The target is a SpoIIIAH-like family protein from an unclassified Clostridium, and the binder is a 79-residue minibinder.

Target sequence: MRAKNREALNALINNENLDASAKEAAVQDMLALNAIAEKENAAETLLMAKGFADPVVSITDGKVDVVVNAPSITDPQRAQIEDIVKRKTEISAENIVISLLNLGD

Starting binder sequence: SNLSDSEKFSLLYSKELQRAYQNPEELKEILEKVEKLYEKAKEAFEKGKFDPEFGEDMLERFKILIAILEELIKEYEAQ

The predicted pose of the binder on its target:
Amino acid sequence: MRAKNREALNALINNENLDASAKEAAVQDMLALNAIAEKENAAETLLMAKGFADPVVSITDGKVDVVVNAPSITDPQRAQIEDIVKRKTEISAENIVISLLNLGD
Amino acid sequence: SNLSDSEKFSLLYSKELQRAYQNPEELKEILEKVEKLYEKAKEAFEKGKFDPEFGEDMLERFKILIAILEELIKEYEAQ
């Protein structure tokens, strides 16, 4: 999906019939999508490194949904997830929702 | 949390698909992970750990994701 967005952006940038303003807007849209994905991936990678299983970090409209494969998490683990996600996404804890999906440990 | 099990699984499904499209060099690793998750989830479902409607949908979506990953691997290796 993001690779397809990069291909579409490249085709748009190379279109000589578009004015500079339209090209700049398309470039800014692509950069924003990539930046969101990079933050999600960075948070997920660090969560995995800290031992959380199958983490999903999804940023939508300034809010974050976090899903972890576990039957439960402790209060220290919840605080750790919040800290990691805040640092990587720059979104504050009141906009972070942590959910558990236990797929069979 | 206010997310249903179906919504949580949808986020996981979407993330694995996103990783597959963005990181084709990792496709076999992603497939192996998804297959392991599928087997664990199937065993848990057989033990009655999921709502039947959710569990059936989840296992079906796992099978779909595995088929997509296998096709992407074939396409990547054909290049």

Nothing here was measured in a lab: the structures are computed models, and each effect was called from how a structure prediction model scored the interface.

The first mutant was L3D/F9L, which changed the loop ahead of the binder's helix 1 and a position one turn or so into that helix. It was computed to be strongly unfavorable. In the parent sequence, Leu3 rested against the target's Asp65 and Phe9 against the target's Leu101. With both swaps in place, the model could no longer settle on a believable way for the two proteins to meet. Aspartate removes a greasy side chain and sets a negative charge near Asp65, which is already negative, so a penalty there would make sense. Leucine is still nonpolar but gives up the aromatic ring. Because the swaps were made together, the loss can't be pinned on either one. The parent sequence stayed as it was.

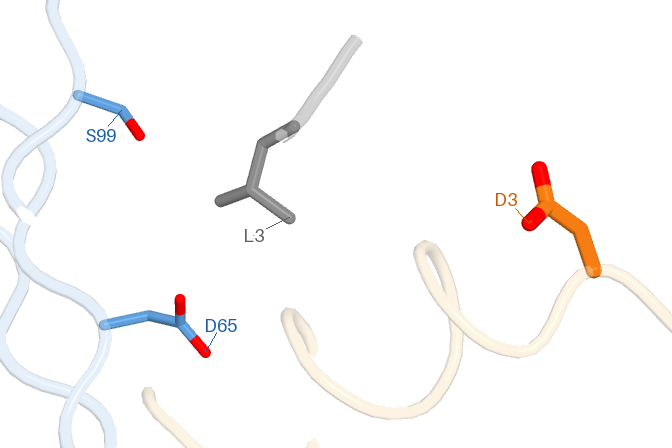
Close-up of L3D laid onto the earlier design's pose, with the old side chain in gray, the new one in orange and the target's Asp65 and Ser99 in blue. The close-ups each come from a single predicted structure, whose polar contacts are dashed; the text counts only contacts that most of the models share.

Next came L3I, a swap at the same loop position that keeps the side chain nonpolar. This one was predicted to be harmless, scoring about level with the parent sequence. The contact moved: Leu3 had leaned on the target's Asp65, while Ile3 leaned on Ser99 instead. Isoleucine is about as large and as greasy as leucine, which probably explains why the exchange cost so little. With no gain to bank, Leu3 was kept.

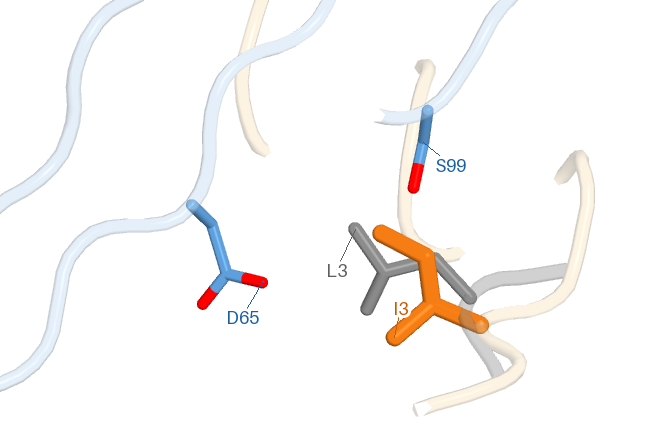
Close-up of L3I, with the target's Asp65 and Ser99 drawn.

D5M replaced an acidic residue at the start of helix 1 with a longer, nonpolar one. By the score it was far inferior to the parent sequence. Asp5 had been in contact with the target's Leu101, and on paper methionine looks like the better partner for a leucine. Yet the mutant left the model without a trustworthy placement for the binder. The listed contacts don't explain so large a drop, so the useful lesson is a modest one: a greasier residue facing a greasy target residue is not automatically an improvement. Asp5 remained.

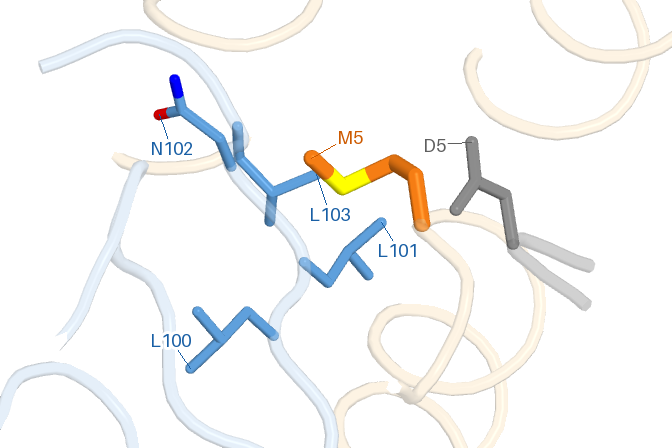
Close-up of D5M laid onto the earlier design's pose, with the target's Leu100, Leu101, Asn102 and Leu103 drawn.

At the very first residue of the binder, S1N exchanged one small polar side chain for a slightly larger one. The predicted effect was neutral. Ser1 had only grazed the target's Val97, and Asn1 did the same. A residue with so little contact, swapped for another polar one, has little to gain or lose. The parent sequence carried on unchanged.

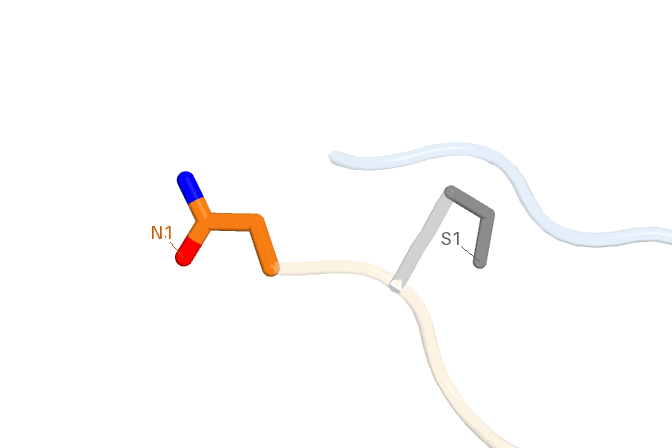
Close-up of S1N, with the old binder laid onto the new pose; no target residue lies close enough to be drawn.

The Y13L/F50Y mutant paired a swap in helix 1 with one in the loop after helix 2. Taken together, the two were computed to make no real difference. Position 13 had no lasting contact with the target as tyrosine, and none as leucine. At position 50, Phe50 had pressed against the target's Leu103, whereas Tyr50 made only light contact with Asn102 and Leu103. Elsewhere, Asp5 lost its contact with Leu101, and the backbone hydrogen bond between the binder's Ala41 and the target's Leu103 disappeared. Those losses would suggest a worse score, and the contacts don't show what offset them. Neither swap was kept.

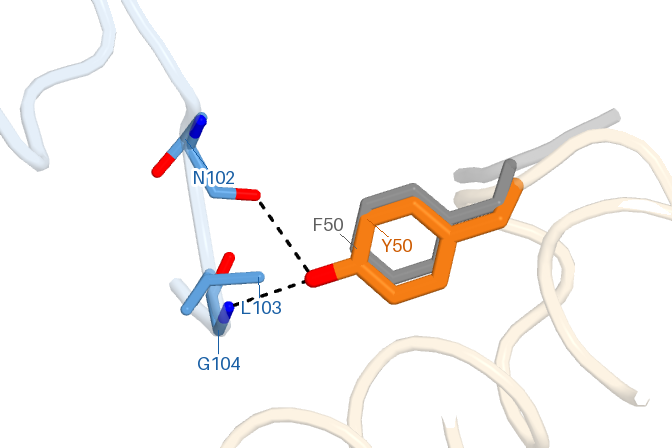
Close-up of F50Y, with the target's Asn102, Leu103 and Gly104 drawn.

L37I/A41V altered two neighboring positions on helix 2, both to residues that branch close to the backbone. The pair was inferior by the score. Leu37 had sat firmly against the target's Asp54, but Ile37 only brushed it. Ala41 had shared a backbone-to-backbone hydrogen bond with Leu103, and Val41 traded that for side-chain contact with the same residue. The whole binder also shifted. Leu3 picked up Ser99, through both its side chain and a backbone hydrogen bond, and Phe9 reached Leu103, while Asp5 let go of Leu101. Valine is bulkier than alanine, so crowding near Leu103 may have contributed, but the two swaps can't be separated here. Leu37 and Ala41 both stayed.

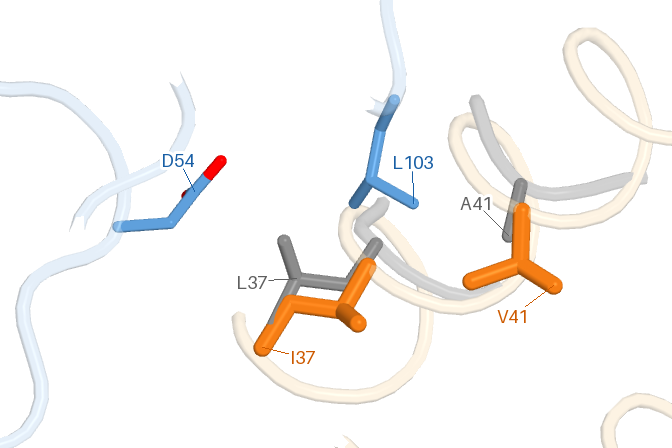
Close-up of L37I/A41V, with the old binder laid onto the new pose and the target's Asp54 and Leu103 drawn.

L37D tested position 37 by itself, putting an acid where the leucine had been. It was predicted to be harmful. Leu37 had been in contact with the target's Asp54; with Asp37, the model had no reliable pose to offer. The likely reason is charge, since the swap brings one negative side chain up to another. The parent sequence kept its leucine.

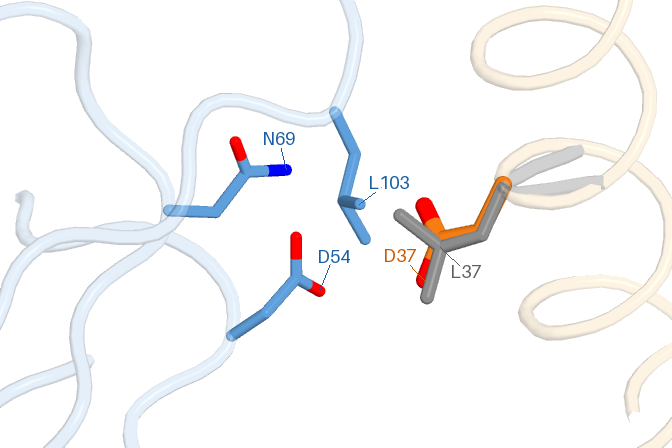
Close-up of L37D laid onto the earlier design's pose, with the target's Asp54, Asn69 and Leu103 drawn.

N2P/F50Y combined a proline in the loop ahead of helix 1 with the tyrosine already seen at position 50. This double mutant was computed to be favorable, and it became the new parent sequence. Position 2 had no lasting contact with the target before or after the change. Tyr50 was busier: where Phe50 had pressed on Leu103, the tyrosine side chain now formed hydrogen bonds to the backbone of the target's Asn102 and Gly104. Nearby, Lys49 gained a hydrogen bond to the backbone of Asn102, and Leu11 reached Ser58. Asp5's contact with Leu101 and Ala41's backbone hydrogen bond with Leu103 were lost. Tyrosine has a hydroxyl that phenylalanine lacks, which suits a stretch of exposed backbone. Still, F50Y had been neutral alongside Y13L, so the gain may depend on Pro2 or on the combination.

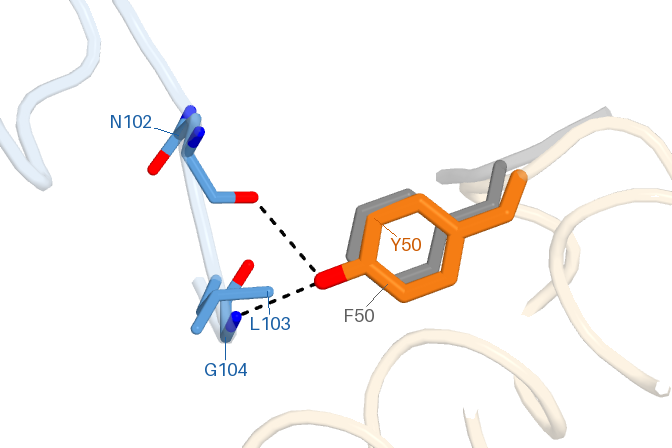
Close-up of F50Y, with the target's Asn102, Leu103 and Gly104 drawn.

A41S returned to helix 2 with a small polar residue in place of a small nonpolar one. The result was superior by the score, and Ser41 was carried forward. The direct change was minor: Ala41 had lightly touched the target's Gly104, and Ser41 lightly touched both Leu103 and Gly104. The larger changes came at a distance. The pose shifted, and Arg19 on helix 1 gained a salt bridge with the target's Glu44 and a hydrogen bond to the backbone of Pro55. Those new contacts may account for the improvement, though nothing in the model shows how the serine would have brought them about.

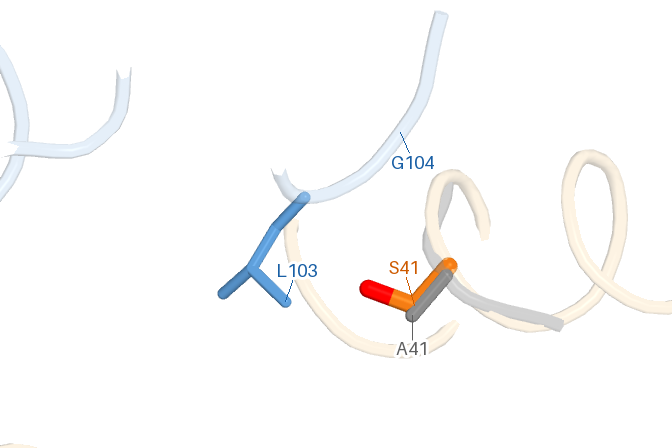
Close-up of A41S, with the target's Leu103 and Gly104 drawn.

Q18P placed a proline within helix 1. It was computed to be unfavorable. Gln18 had only skimmed the target's Ala37 and Asn41, and Pro18 had no lasting contact at all. More was lost around it: Arg19's hydrogen bond to the backbone of Pro55, Gln22's hydrogen bond to Asn41, and Lys33's salt bridge with Asp54. There were gains too, with Leu3 meeting Ser99 and Lys15 forming a hydrogen bond to the backbone of Val57, but they didn't make up the difference. Proline fits poorly inside a helix, so a disturbed helix 1 is a reasonable suspect. Gln18 was retained.

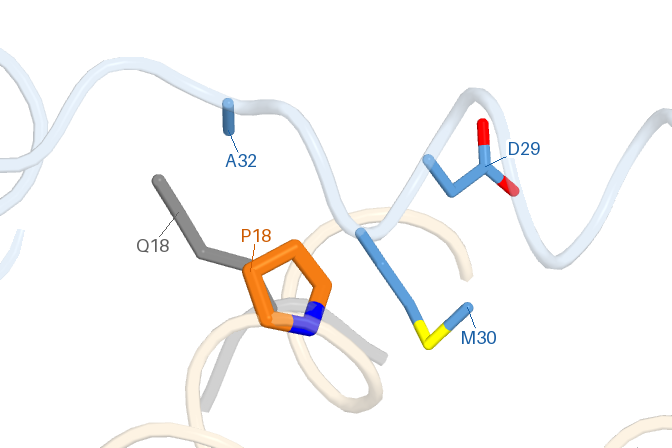
Close-up of Q18P, with the old binder laid onto the new pose and the target's Asp29, Met30 and Ala32 drawn.

R19Y took away the arginine that had recently found partners on the target. The mutant was inferior by the score. Arg19 had held a salt bridge with Glu44 and a hydrogen bond to the backbone of Pro55, while Tyr19 made no lasting contact. Lys33 also lost its salt bridge with Asp54, and Phe9 gained contact with Leu103. Tyrosine carries no positive charge, so it can't replace the salt bridge to Glu44, and that is probably part of the cost. The parent sequence kept Arg19.

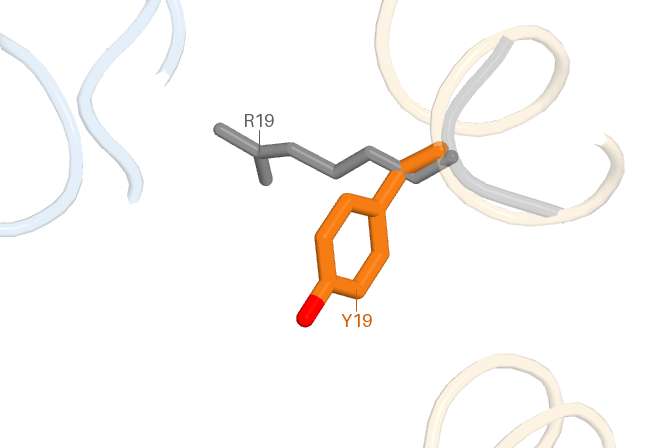
Close-up of R19Y, with the old binder laid onto the new pose; no target residue lies close enough to be drawn.

K8A trimmed a long, charged side chain on helix 1 down to a single methyl group. It was predicted to be helpful, and Ala8 joined the parent sequence. At first sight this is surprising, because Lys8 had been well connected: it touched the target's Val67, Ser99, Leu100 and Leu101, and formed a hydrogen bond to the backbone of Leu100. Ala8 kept only Val67 and Leu101. In exchange, the loop ahead of the helix came into play. Pro2 now rested on Ser99, and Leu3 both touched Ser99 and formed a backbone hydrogen bond to it. One plausible reading is that the smaller residue left room for the loop to approach. A side chain with many contacts can still be the wrong one for its place.

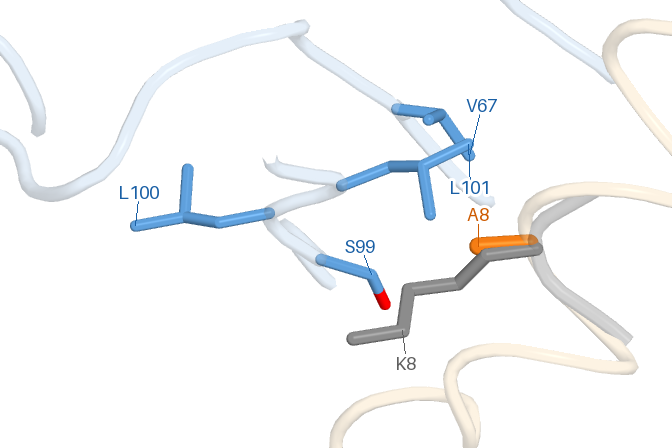
Close-up of K8A, with the target's Val67, Ser99, Leu100 and Leu101 drawn.

L3R put a long, positively charged side chain at the loop position next to Asp65. By the score it was far inferior. Leu3 had been touching Asp65 and Ser99 and holding its backbone hydrogen bond to Ser99; Arg3 kept none of this. The binder shifted, and Pro2's contact with Ser99, Ala44's contact with Gly104 and Lys49's hydrogen bond to the backbone of Gly104 all went, with only a new contact between Leu11 and Asp65 in return. Opposite charges might have been expected to attract here, but the model didn't pair them. Losing the nonpolar side chain seems to have mattered more. Leu3 stayed.

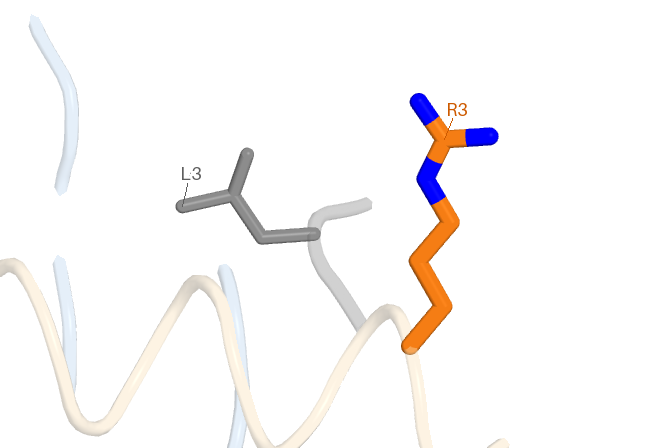
Close-up of L3R, with the old binder laid onto the new pose; no target residue lies close enough to be drawn.

A8F filled the recently trimmed position with a large aromatic ring. It was computed to be highly unfavorable. Ala8 had been touching Val67 and Leu101, both nonpolar, so a greasy ring might seem welcome, but the model lost confidence in the whole arrangement. Size is the likely problem: phenylalanine is much bulkier than alanine, and this spot appears to be tight. Ala8 was kept.

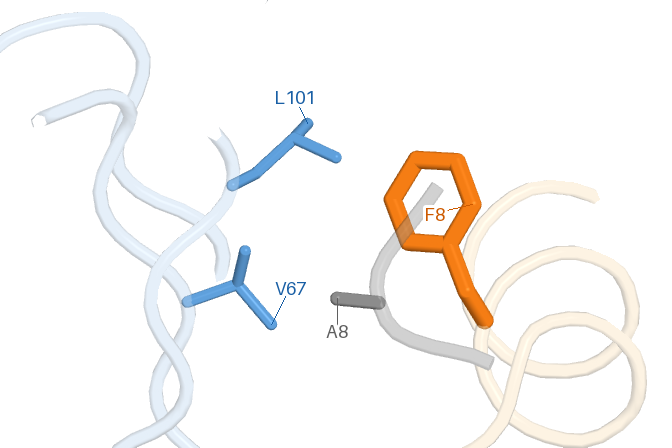
Close-up of A8F, with the target's Val67 and Leu101 drawn.

K33R swapped one positive side chain for another on helix 2. The change was predicted to be harmless. Lys33 had been in close contact with the target's Asp54 and formed a salt bridge with it, whereas Arg33 only just reached that residue. The preserved charge may help explain the level score, although the weaker contact also suggests that this salt bridge isn't decisive. Lys33 remained in the parent sequence.

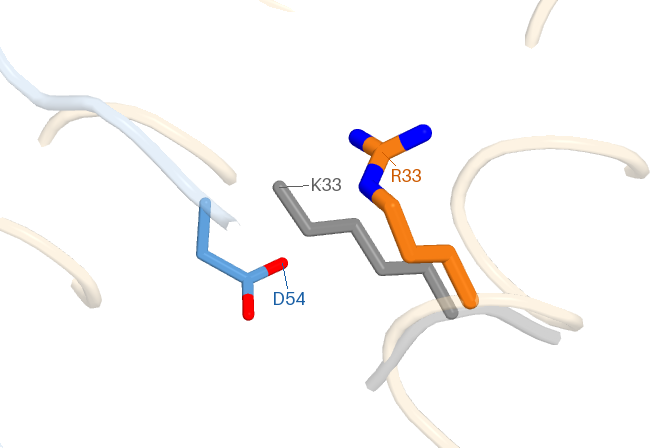
Close-up of K33R, with the target's Asp54 drawn.

F9Y added a hydroxyl to the aromatic ring facing Leu101. It scored about the same as the parent sequence. Tyr9 held on to the contact with Leu101 that Phe9 had made, and keeping the ring is probably why little changed. Arg19's salt bridge with Glu44 was missing from this model, yet the score didn't suffer noticeably. Phe9 was kept.

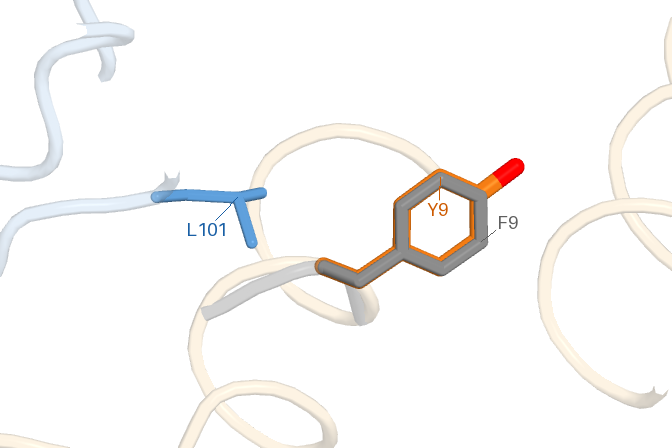
Close-up of F9Y, with the target's Leu101 drawn.

F9Y/K33L joined that same tyrosine to a nonpolar residue at position 33. The combination was computed to be strongly unfavorable. Phe9's contact with Leu101 and Lys33's contact and salt bridge with Asp54 gave way to a model with no dependable pose. F9Y had been neutral alone, so suspicion falls on K33L: leucine can't form a salt bridge with Asp54. But K33L was never tried by itself, and the pairing could be at fault. The parent sequence was left alone.

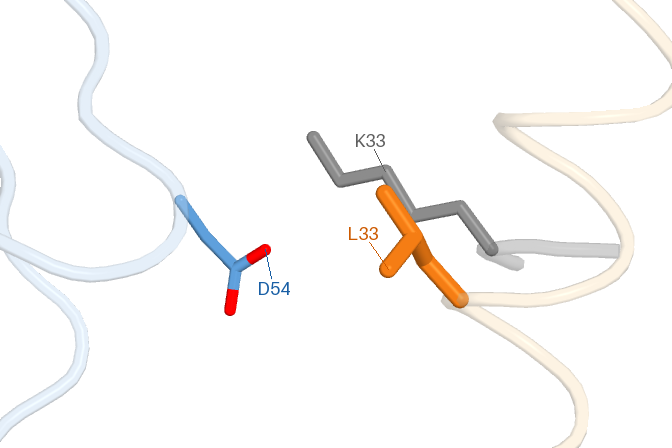
Close-up of K33L laid onto the earlier design's pose, with the target's Asp54 drawn.

K33Y gave position 33 an uncharged side chain that is still able to form hydrogen bonds. Its predicted effect was neutral. Lys33's salt bridge with Asp54 was replaced by a hydrogen bond from Tyr33 to the same residue, and the close contact between them survived. Lys40 also gained contact with Gly104. A polar group that can still engage Asp54 seems to be an adequate stand-in for the charge. Lys33 was kept.

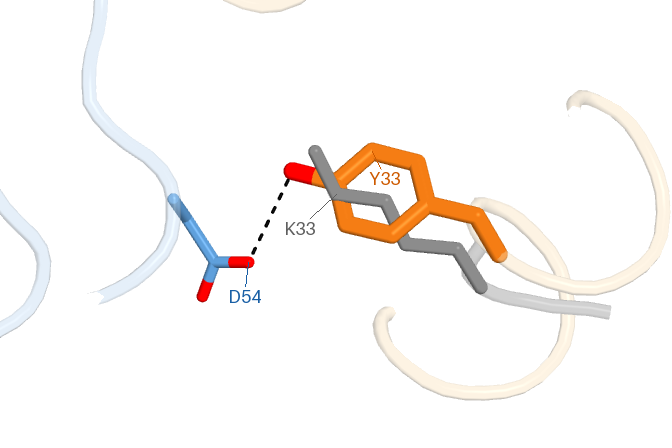
Close-up of K33Y, with the target's Asp54 drawn.

That was the last trial. The best design overall is the starting sequence with N2P/K8A/A41S/F50Y, computed to be far superior to the start, with a confidently predicted interface.

Final binder sequence: SPLSDSEAFSLLYSKELQRAYQNPEELKEILEKVEKLYEKSKEAFEKGKYDPEFGEDMLERFKILIAILEELIKEYEAQ

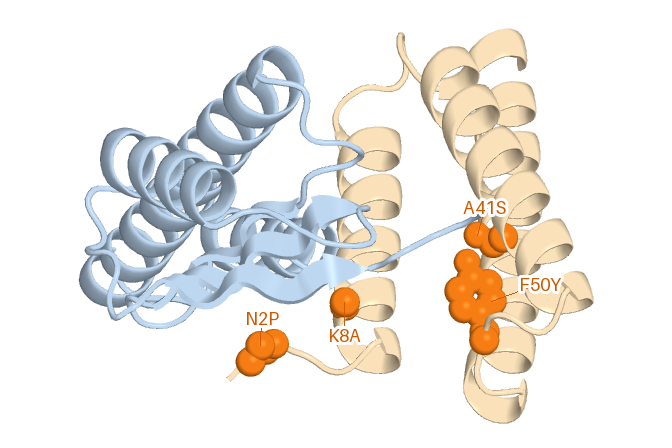
The whole final complex, with the target in pale blue, the binder in pale orange and the side chains that differ from the start shown as orange spheres.

What does this target want from a binder? The predictions favor a nonpolar face at the start of helix 1 and in the loop before it. Position 3 should be leucine or isoleucine, near Asp65 and Ser99; arginine was badly received, and so was aspartate, though only alongside F9L. Position 8 should be small, since alanine outscored lysine and phenylalanine was far worse. Position 9 suits an aromatic ring against Leu101, with phenylalanine and tyrosine about equal. Leu11 and Leu12 cover Val67, Ser58 and Val56 in the final model, but were never varied. Asp5 is best left alone, even though its contacts don't say why.

Further along helix 1, positive charge fits the target's acidic Glu40 and Glu44. Lys15 bridges both and went untested, while Arg19 bridges Glu44 and lost out when changed to tyrosine. Proline at position 18 is best avoided.

On helix 2, Asp54 is the residue to satisfy. Position 33 tolerates lysine, arginine or tyrosine; leucine looks risky, but was seen only with F9Y. Position 37 favors leucine over an acid, and isoleucine was tried only with A41V. Position 41 did best as serine, and valine there remains an open question for the same reason.

Finally, the target's tail, from Asn102 to Gly104, offers backbone for polar side chains to hold. Lys49 and Tyr50 do this in the final model, though F50Y scored as a gain only together with N2P. All of this is what the predictions favor; whether any of these designs really binds is still unknown.